User: A glycine, with no side chain to shield its backbone, sits in a loop beside a helix of the DUF302 domain-containing protein from Pseudomonadota. How does this minibinder meet that site?
Target: MSARRIWPWLLIVAAALSASSQAAEPGVVVRSVKGDFADVEERVLIALQNRGLVLNYTAHIGTMLERTGKDIGRPRLLYRDAQMLEFCSVVVSRDTMEADPRNIVFCPYSIAIYTLPKEPGRVYVAYRKPPAIGSDQSVKALRAVGKLLDDIADEALK
Starting binder: DALRRELEALSEERVRVLDELLSRLDPDSKQAKLVREAKKAHPKYMTSLFRQAAESGDGEALIRKAIALLRERIAYRRSQLAAV

Modelled complex:
């Protein structure tokens, strides 16, 4: 009549679910490395530059959140540093829109770089891969975007 | 064509700052390796930028964004140089 005989099995299931939910975050990639924010930012820029990708703009999200947080009475620091680098690929973007004009919603592509206040010396690189949806042509083109983002992150974090 | 000349001047300044850093860094350090990689990527970036600016209906906007980026990257490297 002890709840303890059932509890160990429930704990095992809960642990498995936690691991599964981490792996079931589709389209969002979050990776990290020990290092400095500025070094990882430079590696991402180098990876873009090696592919001839021109940066559209850098969003200084950490600075924006810190400044606006004070203005709205929410001063808790969410990031130590945070930037989002926005770019397009002339060919890869065009392939997606030729396949389906609705794929414009996935442009521009971006890579976020951030550090957390409680994790000094760890730098996160994160990005959203478009879902591979629609016709076979659209799926192929959208997967090429995901591969481009993965390849940039792989080069930057090697 | 003042914007183009400004961009070319910043491009040359970036290379000079990277070279000065390399002359002062331990050549076996991770910092020196990263600076060499940045220097190696720079000419391809500049070539791609000028080509895309020439092909764009809004090439001036691309050049202005590149100027802002190069200024940020030069400032970062100058601060690193001051710390060496």
């Amino acid at each position: 009549m002890s709840a303890r005989r059932i509890w160990p099995w429930l704990l095992i299931v809960a642990a498995a679910l936690s691991a599964s939910s981490q792996a079931a975050e589709p389209g969002v990639v979050v990776r990290s490395v020990k290092g400095d924010f500025a070094d990882v930012e430079e590696r991402v820029l180098i990876a873009l530059q090696n592919r001839g990708l021109v940066l559209n703009y850098t969003a200084h999200i950490g600075t924006m959140l810190e400044r606006t947080g004070k203005d709205i009475g929410r001063p808790r620091l969410l990031y130590r540093d945070a930037q989002m680098l926005e770019f397009c690929s002339v060919v890869v973007s065009r392939d997606t829109m030729e396949a389906d004009p609705r794929n414009i919603v996935f442009c521009p592509y971006s890579i976020a770089i951030y550090t957390l206040p409680k994790e000094p010396g760890r730098v996160y690189v994160a990005y959203r891969k478009p879902p591979a949806i629609g016709s076979d042509q659209s799926v192929k083109a959208l997967r090429a975007v995901g591969k481009l983002l993965d390849d940039i992150a792989d080069e930057a974090l090697k | 064509d003042a914007l183009r000349r400004e961009l070319e001047a910043l491009s040359e300044e970036r290379v000079r700052v990277l070279d000065e850093l390399l002359s002062r860094l331990d050549p076996d350090s991770k910092q020196a390796k990263l600076v060499r990689e940045a220097k190696k990527a720079h000419p391809k970036y500049m070539t791609s930028l000028f080509r895309q600016a020439a092909e764009s209906g809004d090439g001036e906007a691309l050049i202005r964004k590149a100027i802002a980026l190069l200024r940020e990257r030069i400032a970062y490297r100058r601060s690193q140089l001051a710390a060496v």

Expert: The glycine is target G52, whose backbone takes hydrogen bonds from binder S48 and Q52. The binder's second helix also lies along the target helix bearing D39, E42, R43, I46 and Q49, while its third reaches target L45, L55 and N56. All structures here are models, and the effects on binding are computed estimates that no experiment has tested.

User: What does R14Y/E37A do?

Expert: The modelled interface improves. In the binder's first helix, Y14 gives up the arginine's salt bridge to target E42 and finds no steady partner. In the second, A37 packs against target I46, which the glutamate only grazed. Binder K65, R73 and Y76 each lose a contact too. Removing a charge beside a hydrophobic residue may help, but neither edit can be credited alone. Both are carried forward.

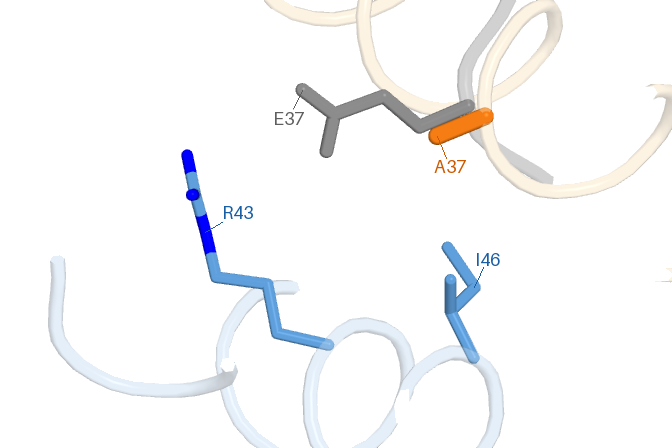
E37A near target R43 and I46, with the old side chain in gray, the new one in orange and target residues in blue. The close-ups each come from a single predicted structure, whose polar contacts are dashed; the description keeps to bonds found in a majority of the models.

User: And L69F, in the third helix?

Expert: This variant outperforms the best design so far in silico. The leucine rested on target L55, whereas the phenylalanine reaches both L55 and L45, and binder L62 gains contact with target V54. The larger ring probably covers this hydrophobic patch more fully. F69 stays.

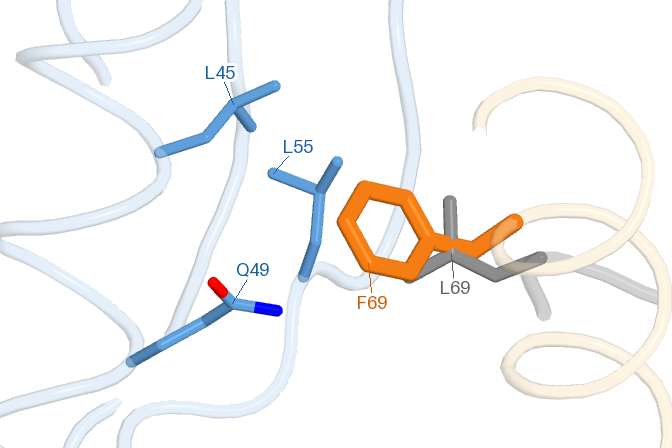
L69F with target L45, Q49 and L55.

User: What happens with A38I/A41R?

Expert: It is far inferior by the score, and is dropped. Binder A38 sat against target I46, and binder A41 lightly brushed target I46, Q49 and N50. The variant has no reliable docked arrangement, so its contacts are unknown. Enlarging two alanines that face the target helix could cause crowding, though either edit might be responsible.

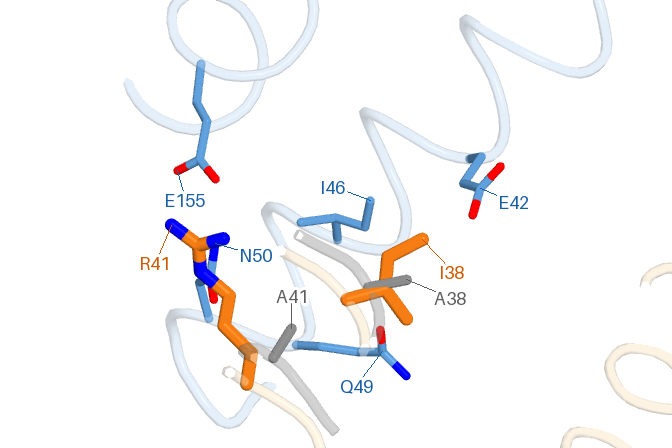
A38I/A41R laid onto the earlier design's pose, with target E42, I46, Q49, N50 and E155.

User: How does L34F fare?

Expert: The edit is computed to be unfavorable, so L34 remains. In the second helix, the leucine packs against target D39 and R43, and the ring adds E42. Binder A41 also gains target N50, but binder F69 loses target L45. The extra bulk may shift the binder at the expense of that hydrophobic contact.

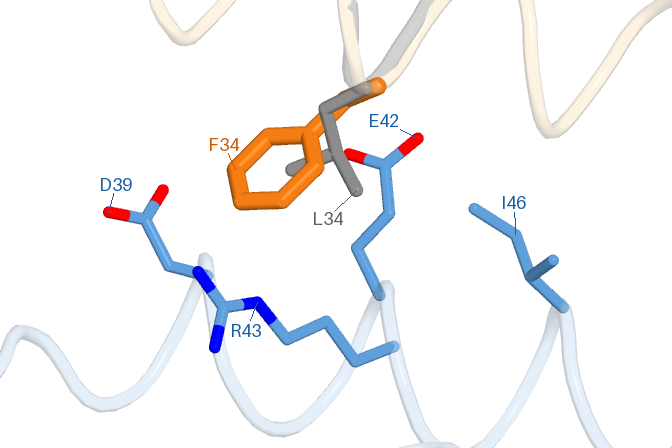
L34F beside target D39, E42, R43 and I46.

User: What about Y76H?

Expert: Predicted binding is essentially unchanged. This third-helix tyrosine only skims target A38 and E42, and histidine skims E42 alone. Binder R73 gains a salt bridge to target E42 without apparent benefit. The position seems peripheral, and Y76 is retained.

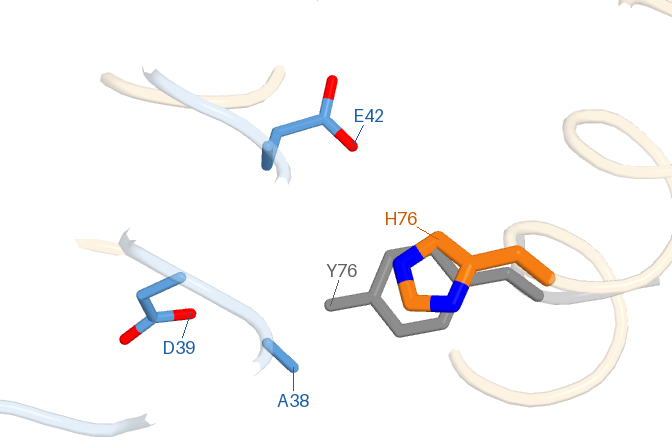
Y76H near target A38, D39 and E42.

User: What comes of S48N/F69M?

Expert: The modelled interface deteriorates sharply. Binder N48 still lies against target G52 but lacks the serine's backbone hydrogen bond. Binder M69 keeps target L55 and loses L45, resembling the earlier leucine. That fits a preference for the ring, although the two edits' costs cannot be separated. Neither is kept.

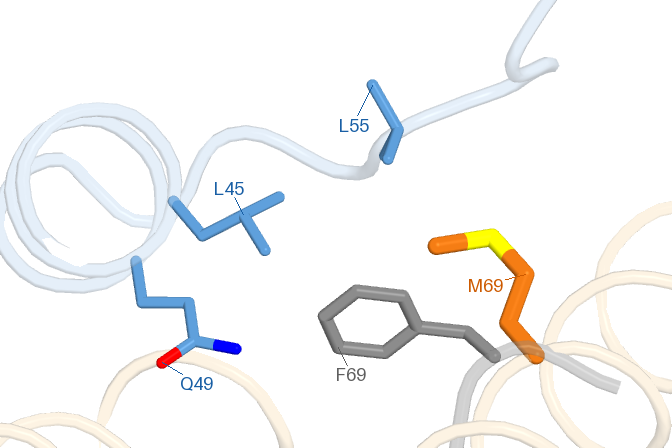
F69M with target L45, Q49 and L55.

User: And L34V?

Expert: It underperforms in silico and is set aside. The shorter valine touches target E42 instead of D39 and R43, and binder L62 comes away from target V54. With phenylalanine also unfavorable, leucine appears to have a suitable length and shape for lying along those charged side chains.

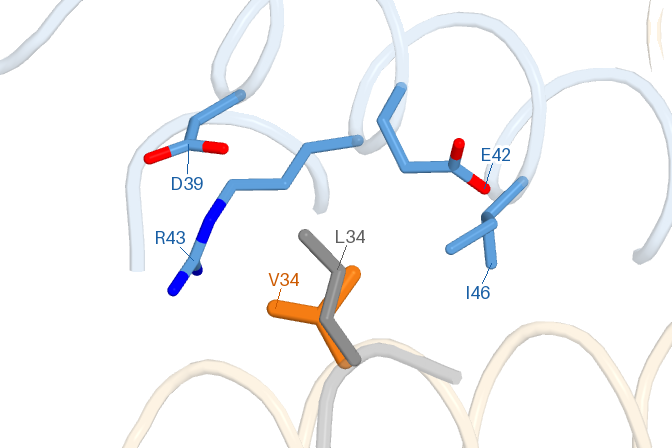
L34V beside target D39, E42, R43 and I46.

User: Does L49I change anything?

Expert: It comes out about level by the score. At this second-helix position, leucine and isoleucine both pack against target V54, so either hydrophobic shape seems adequate. The design keeps L49.

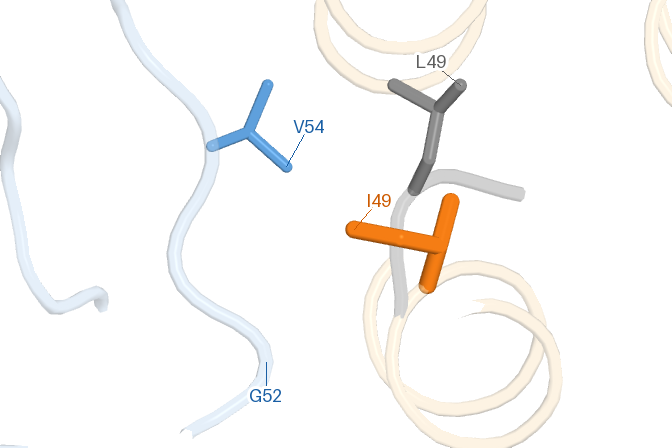
L49I with target G52 and V54.

User: How about K30E/K65L?

Expert: The pair is predicted to impair binding, and is not adopted. Binder K30, in the second helix, had no steady partner, and glutamate only just reaches target R43. In the third helix, binder L65 grazes target L55 and N56 much as the lysine did. Binder L62 loses target V54, but these small changes do not clearly explain the result or single out either edit.

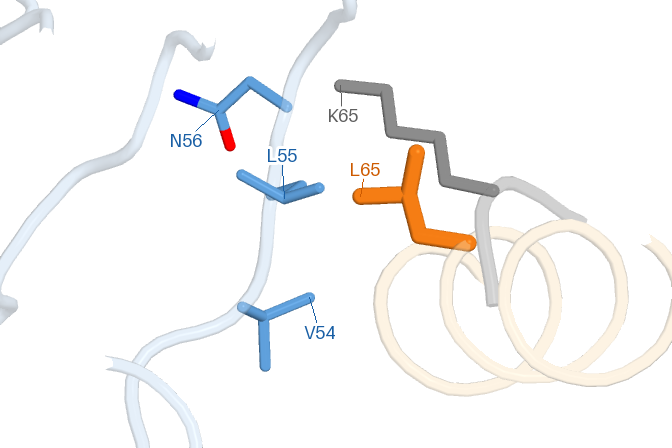
K65L near target V54, L55 and N56.

User: What is the effect of E72T?

Expert: The variant performs about the same in silico. The third-helix glutamate has only marginal contact with target H60, and threonine has no steady contact at all. That interaction apparently contributes little, and E72 is left in place.

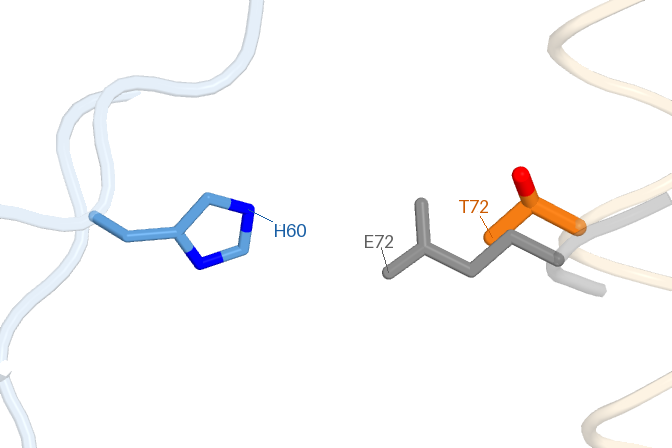
E72T near target H60.

User: And S48L?

Expert: This edit is predicted to improve binding. The serine's hydrogen bond to the backbone of target G52 disappears, but leucine packs against both target R51 and G52. Binder K65 gains target V54, while binder Y45 loses it. Covering the loop with a nonpolar side chain plausibly outweighs the lost bond, a compensation the earlier asparagine did not offer. L48 joins the best design so far.

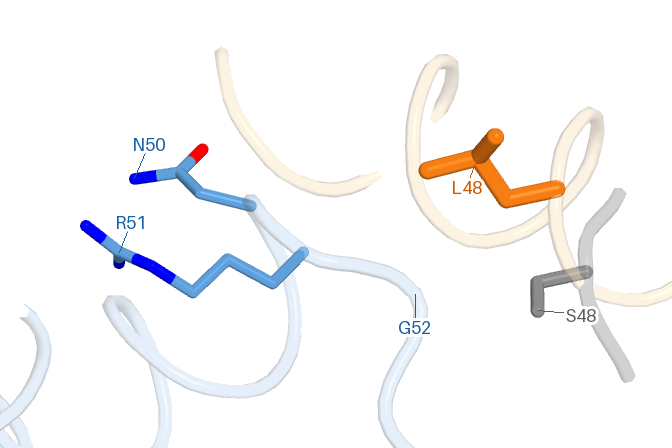
S48L with target N50, R51 and G52.

User: What does K65Q do?

Expert: It is computed to be strongly unfavorable, so K65 stays. In the current design, the lysine packs against target V54 and N56 and hydrogen-bonds to N56. Glutamine retains only the packing on N56. New contacts from binder L34 to target E42 and binder Y45 to target V54 do not compensate. Lysine's long chain and terminal amine probably suit this spot, consistent with the earlier L65 variant, though that carried a second edit.

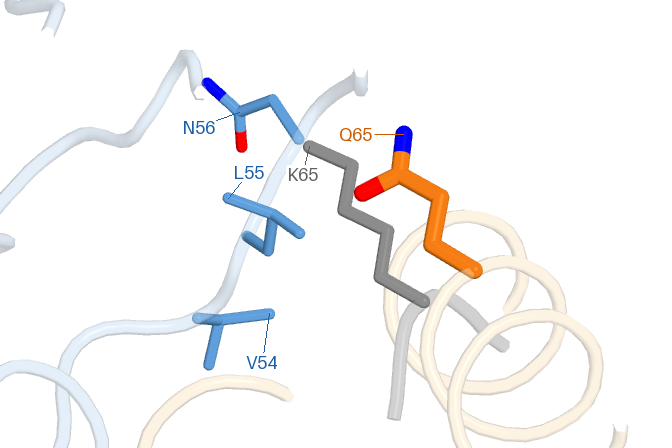
K65Q with target V54, L55 and N56.

User: How does A37L/L49D turn out?

Expert: It underperforms by a wide margin in silico and is discarded. Beforehand, binder A37 lightly touches target I46, and binder L49 lightly touches target V54. Afterward, the model cannot place the binder with confidence. Leucine might crowd I46, or aspartate might put a charge against hydrophobic V54, but the pair leaves the cause open.

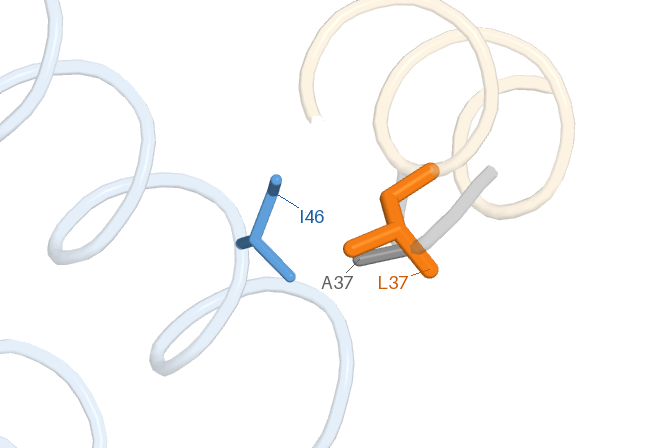
A37L beside target I46.

User: What about A38R?

Expert: A large drop in binding is predicted. Like the binder's alanine, arginine packs against target I46, and it adds a salt bridge to target E42 plus packing and a hydrogen bond with target Q49. Binder Y45 regains target V54, yet binder K65 loses V54, F69 loses target Q49, and R73 loses target L45. The long side chain may displace the third helix, which would fit the poor showing of A38I/A41R as another case of crowding. Binder A38 is kept.

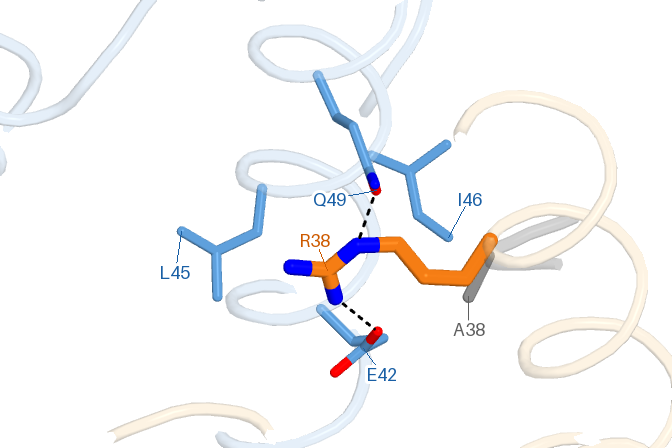
A38R among target E42, L45, I46 and Q49.

User: And Y45F?

Expert: The modelled interface is neither better nor worse to any real degree. Both rings, on the binder's second helix, pack against target Q49 and G52, and phenylalanine also touches V54. The hydroxyl therefore seems dispensable, but with no clear gain, Y45 remains.

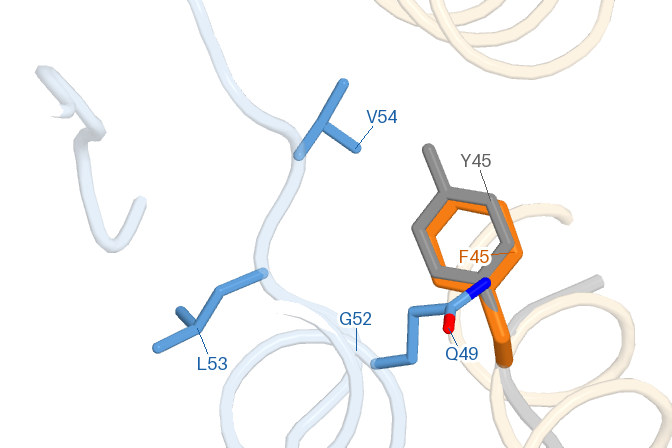
Y45F with target Q49, G52, L53 and V54.

User: Which design is best overall?

Expert: The one carrying R14Y/E37A/S48L/L69F. It is far superior to the starting design by the score, and its interface is predicted with confidence.
Final binder: DALRRELEALSEEYVRVLDELLSRLDPDSKQAKLVRAAKKAHPKYMTLLFRQAAESGDGEALIRKAIAFLRERIAYRRSQLAAV

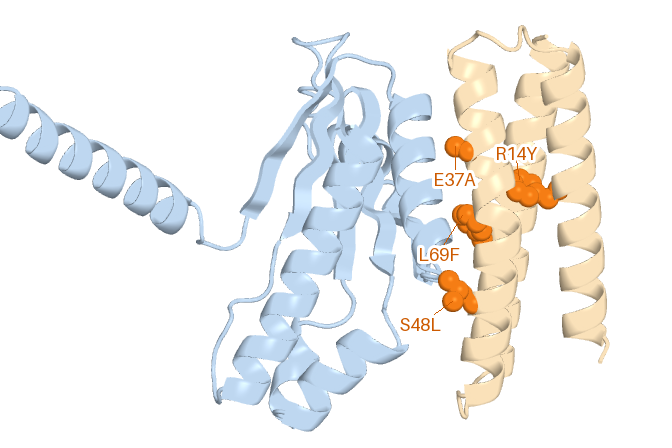
The whole final complex, with the target in pale blue, the binder in pale orange and side chains that differ from the start as orange spheres.

User: So what does this target want from a binder?

Expert: The predictions favor close, largely nonpolar packing over its helix and neighboring loop. On the binder's third helix, that means phenylalanine at 69 across target L45, Q49 and L55, and lysine at 65 against target V54 and N56. On the second, it means leucine at 48 over target R51 and G52, leucine at 34 along target D39 and R43, and alanine at 38 against target I46. Alanine at binder position 37 also appears compatible, though it arrived with another edit.

Either tyrosine or phenylalanine serves at binder position 45, and leucine or isoleucine at 49, while 72 and 76 tolerate the substitutions tried. The final model also has binder Q52 hydrogen-bonded to the target G52 backbone, binder L62 on target V54, binder R73 on target L45, and salt bridges from binder K30 to target D39 and binder R77 to target E42. None of these was tested on its own.

The predictions disfavor bulk at binder position 38, a ring or a shorter branched side chain at 34, and glutamine at 65. Paired edits also suggest caution with larger residues at 37 and 41 or an acid at 49. Above all, they argue against adding a salt bridge or hydrogen bond at the cost of the packing around target L45 and V54.